# Nanobody swaps against an RsiV family protein

The target is an RsiV family protein from *Acetobacterium wieringae*.

Target sequence, possibly a single domain: MTQEQYRYSGGAHGNSEITAHSFGTRTGDELLLGDLLAIPDSQISTKLTAEFQQLKNTDPNYSDIDLTAIAGKLGTNSPYYLTTTGVCVFFNPYEVAPGAVGRVELIIPYTRTDLLVEVETLI

Starting nanobody, numbered sequentially: QVQLQQSGGGLVQAGGSLRLSCAASGRTDSMRNMGWFRQAPGKEREFVGGIQLRRGTITYADSVRGRFTISRDDAKATVYLQMNSLKPEDTAVYYCATTNRVFFGTSPSDYKIWGQGTQVTVSS

Folding the sequences together gives this model.
């Protein structure tokens, strides 16, 4: 039996470490971002880049994020963590923005059934 | 929304074979798990086998392992249950079911959408 652990930290979205059990009896693999999305894998980059574009347009802290870099990095295995309200897809500092922006995060709320399948949360 | 249409089933002598089909339509790209269940008269619905659709992992109940085989045709959005070496105790109404829940489960309560059921009768 293989066990996997989820870990998150964050201000407004959650403040506790969460441990998840294994993903089944036949595999030790973690859930990939693509496993959580209600969209075909080939559309992940396009659909999520549009969500980041909305952040760029509406959040002054994110006005300098690089949507081309984001689109080029998004895929089935993009880094994520779970929060109490949604799935957080993120980039580390300098990956897709100047250093002053820091960590770049997109929270996809669990209510977005156009983007997410039903994610059984452990929180 | 997803709809499931079952076909196959019927009457067969012990030792015989049948193949059940479960065709999905609608928002099939949101499906994550598909399961086969059966219910004999006076008994609760029990898990027979299932498939995790993204990775293709297949799980069987102990009572059918080695006799039943699950397969799929992604182009037709159809999952099959091949039942070989049938026994009278396999007599039941067979159901397919699906869910958009990420984690695989073997309980009927883990599944949201159900096919209409098909009778399988195995004579001795």
């Amino acid at each position: 039996m293989t066990q996997e652990q989820y870990r998150y930290s964050g201000g407004a979205h959650g403040n506790s470490e969460i441990t998840a059990h294994s993903f089944g009896t036949r595999t030790g693999d973690e859930l990939l971002l693509g496993d959580l999305l209600a969209i075909p894998d080939s559309q992940i980059s396009t659909k999520l880049t549009a969500e980041f574009q909305q952040l760029k347009n509406t959040d002054p802290n994110y006005s300098d994020i690089d949507l081309t870099a984001i689109a080029g990095k998004l895929g089935t295995n993009s880094p994520y963590y779970l929060t109490t309200t949604g799935v957080c897809v993120f980039f580390n500092p300098y990956e897709v923005a100047p250093g002053a922006v820091g960590r770049v995060e997109l929270i996809i709320p669990y209510t977005r059934t156009d983007l997410l399948v039903e994610v059984e949360t452990l929180i | 929304q997803v709809q499931l249409q079952q076909s196959g089933g019927g009457l067969v002598q012990a030792g015989g074979s049948l193949r059940l089909s479960c065709a999905a339509s609608g928002r099939t790209d949101s499906m994550r798990n598909m399961g086969w269940f059966r219910q004999a008269p006076g008994k609760e619905r029990e898990f027979v086998g299932g498939i995790q659709l993204r990775r293709g992992t297949i799980t069987y109940a102990d009572s059918v392992r080695g006799r039943f085989t699950i397969s799929r045709d992604d182009a037709k959005a159809t999952v099959y249950l091949q039942m070989n070496s049938l026994k009278p105790e396999d007599t039941a109404v067979y159901y397919c079911a699906t869910t958009n829940r990420v984690f695989f489960g073997t309980s009927p309560s883990d599944y949201k959408i159900w096919g209409q059921g098909t009778q399988v009768t195995v004579s001795s």

All structures and binding outcomes here were computed, and none was measured.

## Aspartate 29 to proline

Swapping aspartate 29 to proline in the starting nanobody, the first template, made predicted binding much weaker. This CDR1 residue had only grazed the target's Ala38, Ile39 and Pro40, and the mutant had no reliable placement. Proline restricts the backbone and may have distorted the loop.

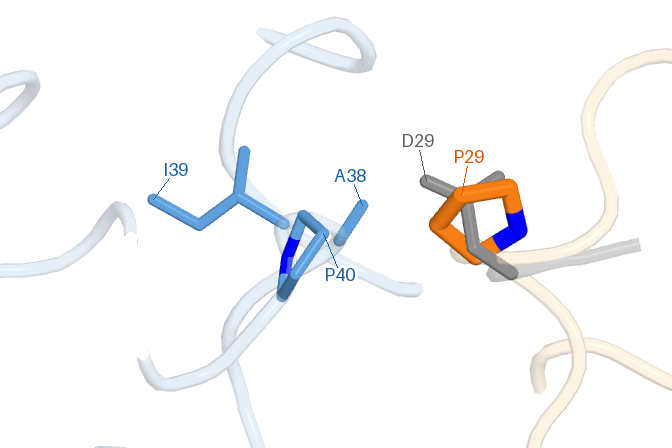
Aspartate 29 to proline near the target's Ala38, Ile39 and Pro40, with the old side chain gray, the new one orange and target residues blue. Throughout, dashed lines are the polar contacts of just the one model drawn; the text follows the consensus of the predictions, so the two can differ.

## Arginine 54 to lysine, asparagine 100 to histidine

With arginine 54 to lysine and asparagine 100 to histidine, predicted binding fell sharply. Arg54 in CDR2 had rested against the target's Gly34 and Asp35 and formed salt bridges with Asp35 and Asp41. Asn100 in CDR3 had hydrogen-bonded to the target's Glu118, backbone to backbone. The mutant's position was uncertain, and either swap could have been responsible.

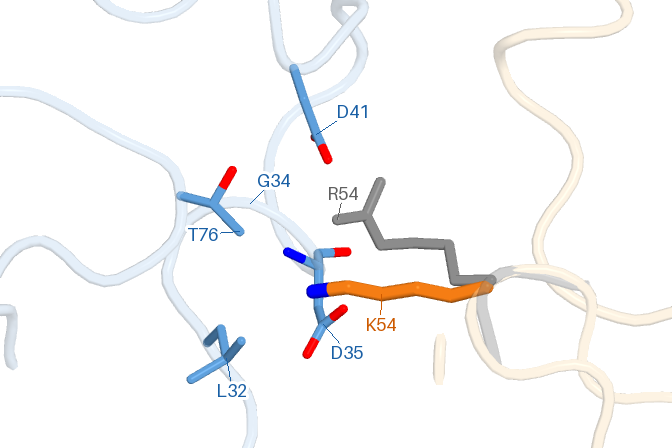
Arginine 54 to lysine, overlaid on the template's pose near the target's Gly34, Asp35 and Asp41.

## Lysine 112 to aspartate

Predicted binding was much weaker after swapping lysine 112 to aspartate. Lys112 in CDR3 had formed a salt bridge with the target's Glu118, and no dependable complex emerged without it. Reversing the charge probably replaced attraction with repulsion.

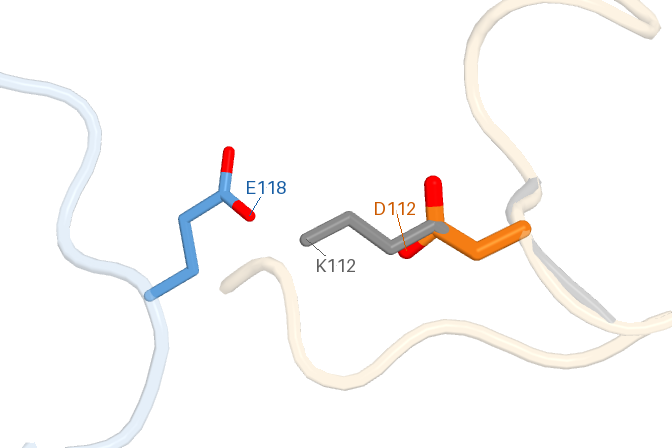
Lysine 112 to aspartate, overlaid on the template's pose beside the target's Glu118.

## Arginine 55 to asparagine

Changing arginine 55 to asparagine weakened predicted binding. This CDR2 position traded a salt bridge with the target's Asp35 for a hydrogen bond to the target's Asp29. A neutral amide apparently suited this acidic patch less well than a positive charge.

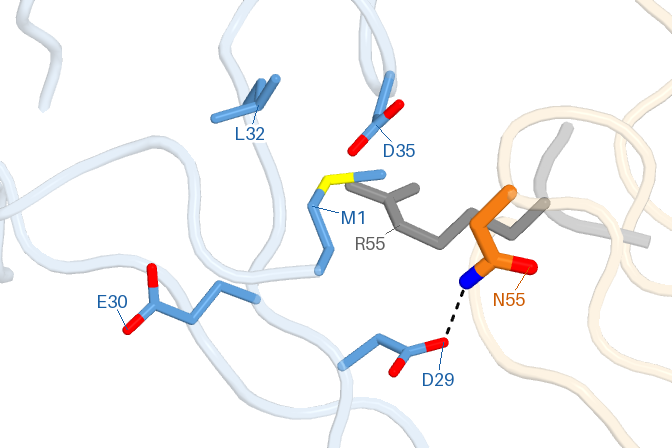
Arginine 55 to asparagine near the target's Asp29, Glu30 and Asp35.

## Arginine 54 to asparagine, phenylalanine 103 to threonine

Pairing arginine 54 to asparagine with phenylalanine 103 to threonine gave far weaker predicted binding. Gone were the charge that engaged the target's Asp35 and Asp41 and the CDR3 ring that lay against its Leu31 and Glu120. No trustworthy pose remained, and the two effects could not be separated.

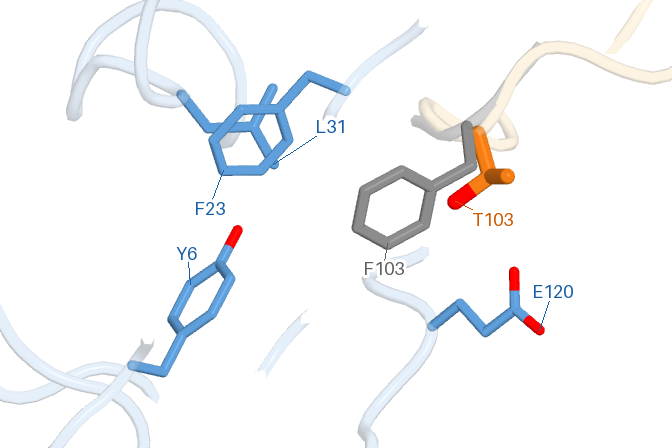
Phenylalanine 103 to threonine, overlaid on the template's pose near the target's Leu31 and Glu120.

## Arginine 32 to glutamine, arginine 54 to lysine

The mutant combining arginine 32 to glutamine and arginine 54 to lysine was predicted to bind much more weakly. Arg32 in CDR1 had hydrogen-bonded to the target's backbone at Asp35 and Leu37 and leaned on Val117. Neither replacement has arginine's broad, hydrogen-bonding guanidinium tip, which may explain the uncertain docking, though neither was tested alone.

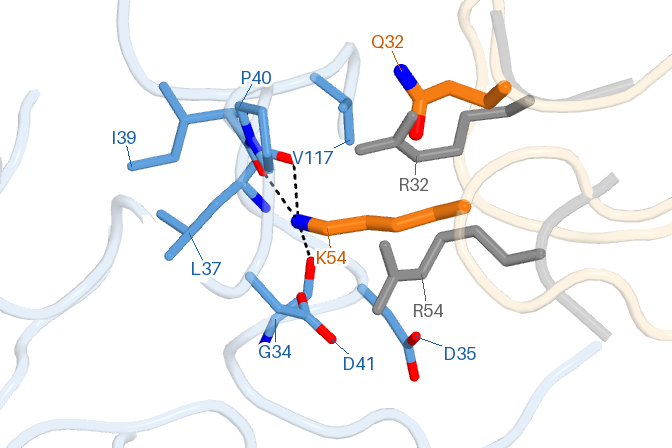
Arginine 32 to glutamine and arginine 54 to lysine near the target's Asp35, Leu37, Asp41 and Val117.

## Arginine 32 to leucine, phenylalanine 103 to tyrosine

Predicted binding dropped steeply with arginine 32 to leucine and phenylalanine 103 to tyrosine. Leucine's side chain cannot hydrogen-bond to the target's backbone, while tyrosine added a hydroxyl to the ring that had met the target's Leu31. With no credible pose, either remained a possible cause.

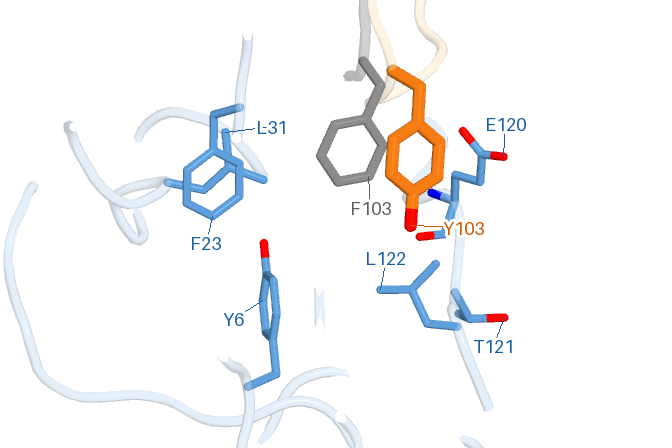
Phenylalanine 103 to tyrosine, overlaid on the template's pose near the target's Leu31 and Glu120.

## Arginine 54 to serine

On its own, arginine 54 to serine left predicted binding much weaker. The mutant could not be placed reliably. Short, neutral serine cannot form salt bridges with the target's Asp35 and Asp41, so those links probably helped anchor the nanobody.

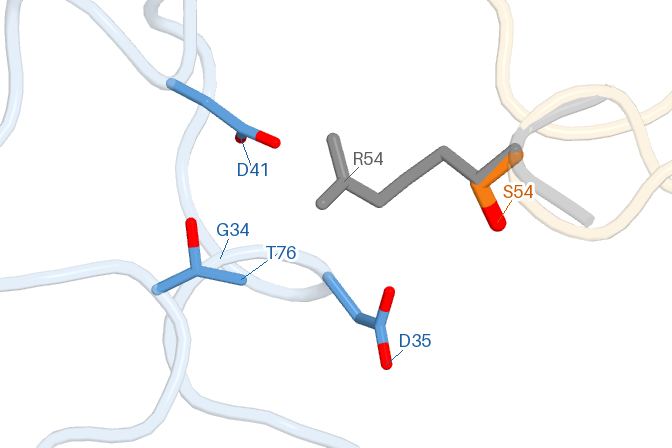
Arginine 54 to serine, overlaid on the template's pose near the target's Asp35 and Asp41.

## Arginine 27 to lysine

Swapping arginine 27 to lysine left predicted binding essentially unchanged. Arg27 in CDR1 had only brushed the target's Ala38 and Thr113, and lysine made no lasting contact, suggesting little was at stake. The template kept its arginine.

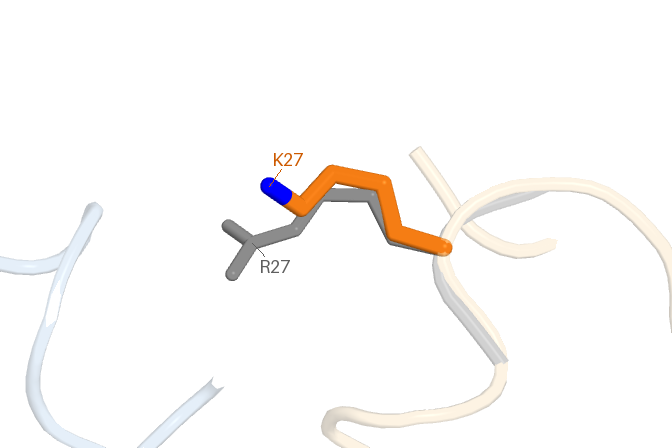
Arginine 27 to lysine, with the template overlaid on the mutant's pose and no target residue close enough to draw.

## Arginine 101 to glutamine

Weaker predicted binding followed the swap of arginine 101 to glutamine. Arg101 in CDR3 had lain along the target's Glu118 and formed a salt bridge with Glu120. The mutant's pose was doubtful, but losing a positive charge beside these glutamates was a plausible cause.

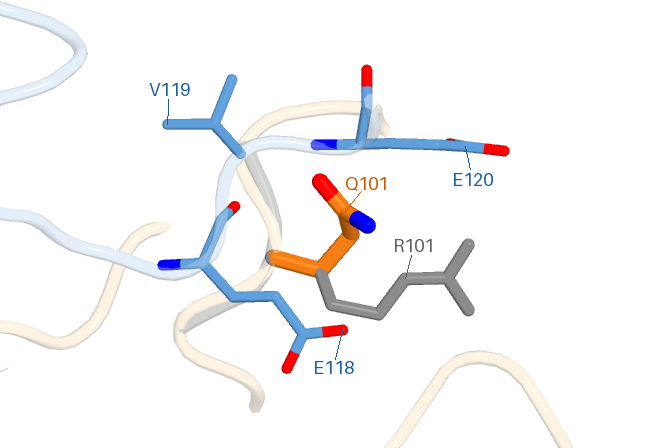
Arginine 101 to glutamine, overlaid on the template's pose near the target's Glu118 and Glu120.

## Arginine 32 to tyrosine

Changing arginine 32 to tyrosine greatly weakened predicted binding. No convincing complex formed. A rigid ring with a single hydroxyl probably could not reproduce arginine's hydrogen bonds to the target's backbone at Asp35 and Leu37.

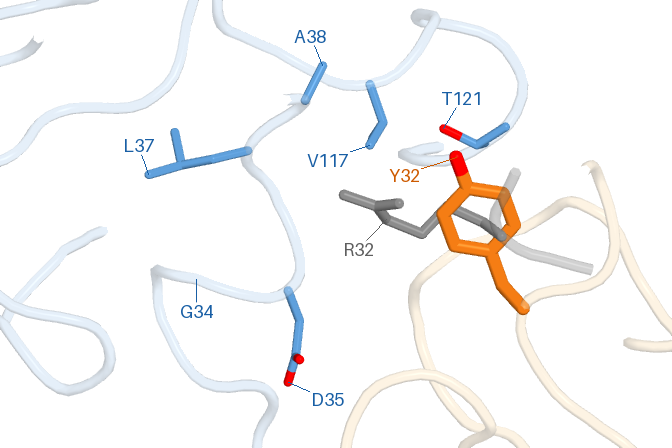
Arginine 32 to tyrosine near the target's Asp35, Leu37 and Val117.

## Phenylalanine 104 to proline

With phenylalanine 104 to proline, predicted binding was far weaker and the pose unreliable. Phe104 had no consistent contact with the target, so lost contacts did not explain this. Proline may have reshaped CDR3.

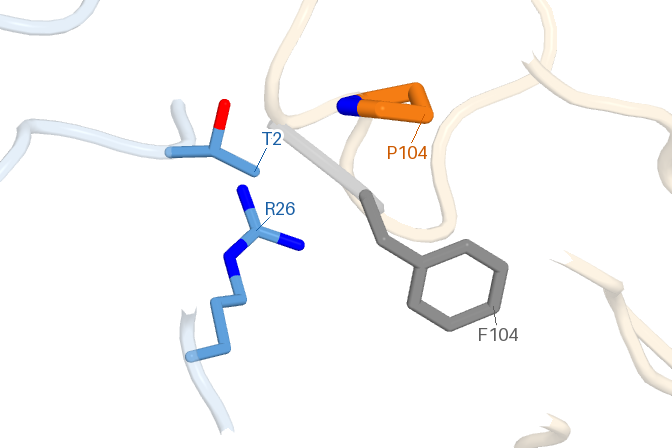
Phenylalanine 104 to proline near the target's Thr2 and Arg26.

## Serine 30 to alanine, phenylalanine 103 to lysine

Together, serine 30 to alanine and phenylalanine 103 to lysine made predicted binding stronger. In CDR1, Ser30 had skimmed the target's Val117, whereas Ala30 nestled against Ala38. Lys103 gave up the ring's packing against the target's Leu31 and Glu120 but gained a backbone hydrogen bond with Glu120. The new nonpolar contact, the added charge near an acidic residue, or both may have helped. This mutant became the template.

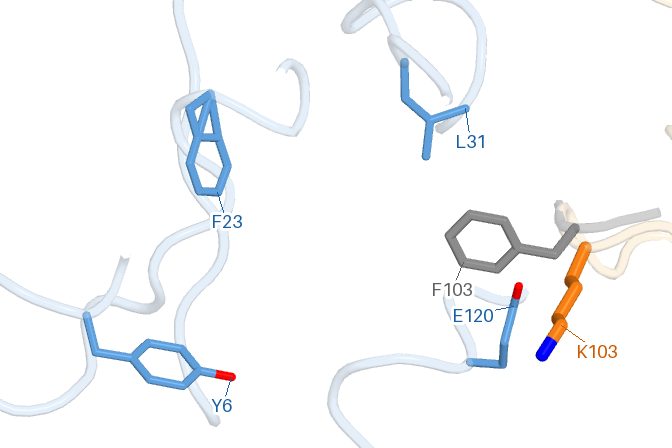
Phenylalanine 103 to lysine near the target's Leu31 and Glu120.

## Aspartate 29 to tyrosine

Predicted binding became much stronger with aspartate 29 to tyrosine. In the new template, the nanobody's Asp29 had rested on the target's Pro40, while Tyr29 spread across Ala38, Ile39 and Pro40. A broad ring likely suited this nonpolar stretch better than a small charged group, even though the nanobody's Arg54 stopped packing against the target's Gly34. The swap joined the template.

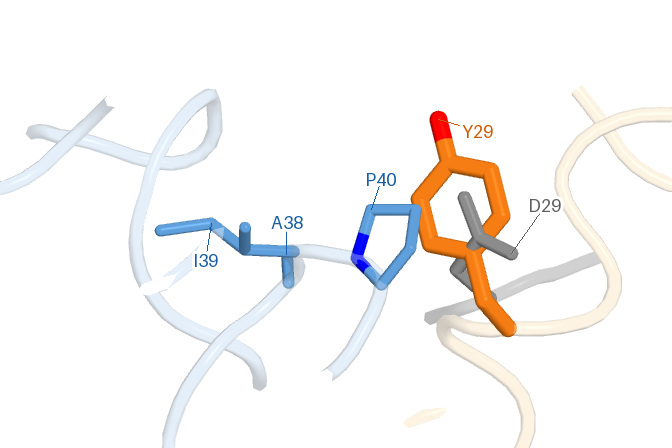
Aspartate 29 to tyrosine beside the target's Ala38, Ile39 and Pro40.

## Tyrosine 29 to leucine, arginine 32 to phenylalanine

Combining tyrosine 29 to leucine with arginine 32 to phenylalanine produced much weaker predicted binding. The swaps removed the ring covering the target's Ala38 to Pro40 and the side chain that hydrogen-bonded to its backbone at Gly34, Asp35 and Leu37. The pose became uncertain. Every mutant lacking Arg32 had fared poorly, so this said little about leucine at 29.

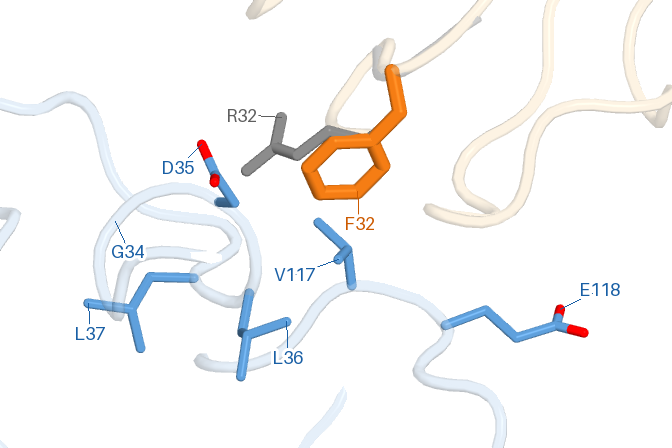
Arginine 32 to phenylalanine, overlaid on the template's pose near the target's Gly34, Asp35 and Leu37.

## Valine 102 to tyrosine

The valine 102 to tyrosine mutant had weaker predicted binding. This CDR3 position kept its packing against the target's Leu31 and its backbone pairing with Glu118, and added contact with Asp35. The contacts alone did not explain the decline, though the larger ring may have crowded the site.

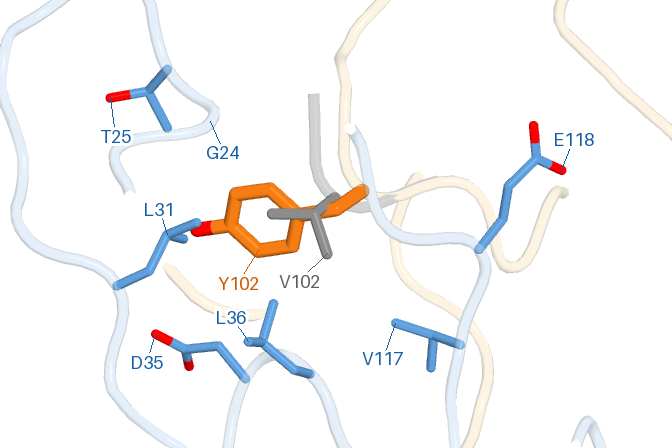
Valine 102 to tyrosine near the target's Leu31, Asp35 and Glu118.

## What this target wants

The best design carried aspartate 29 to tyrosine, serine 30 to alanine and phenylalanine 103 to lysine. Its modelled interface was confident, and its predicted binding was much stronger than the starting nanobody's.

Final nanobody: QVQLQQSGGGLVQAGGSLRLSCAASGRTYAMRNMGWFRQAPGKEREFVGGIQLRRGTITYADSVRGRFTISRDDAKATVYLQMNSLKPEDTAVYYCATTNRVKFGTSPSDYKIWGQGTQVTVSS

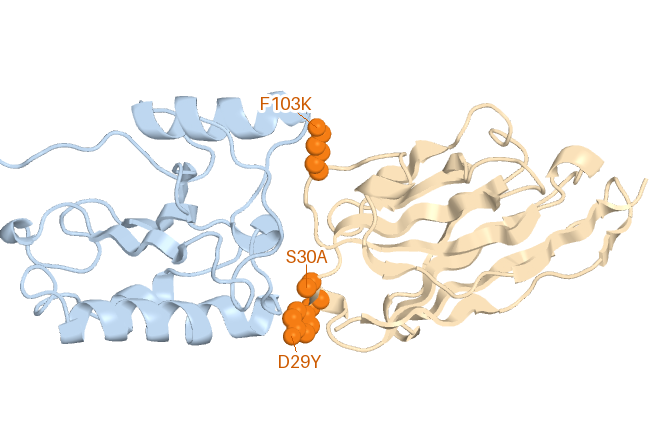
The final complex, with the target pale blue, the nanobody pale orange and side chains that differ from the start as orange spheres.

The predictions favored positive side chains facing the target's acidic residues. In the final model, the nanobody's Arg54 formed salt bridges with Asp35 and Asp41, Arg55 with Asp35, Arg101 and Lys112 with Glu118, and Lys103 with Glu120. They also favored keeping Arg32, which hydrogen-bonded to the target's backbone at Gly34, Asp35 and Leu37.

For nonpolar contact, they favored the nanobody's Tyr29 over the target's Ala38 to Pro40 and compact Val102 against Leu31. Ala30 touched the target's Ala38, though its benefit was never separated from that of Lys103. The backbones of the nanobody's Asn100 and Val102 paired with that of the target's Glu118.

The predictions argued against replacing Arg32 or Arg54, neutralizing Arg55 or Arg101, reversing the charge at 112, putting tyrosine at 102, or placing proline at 29 or 104.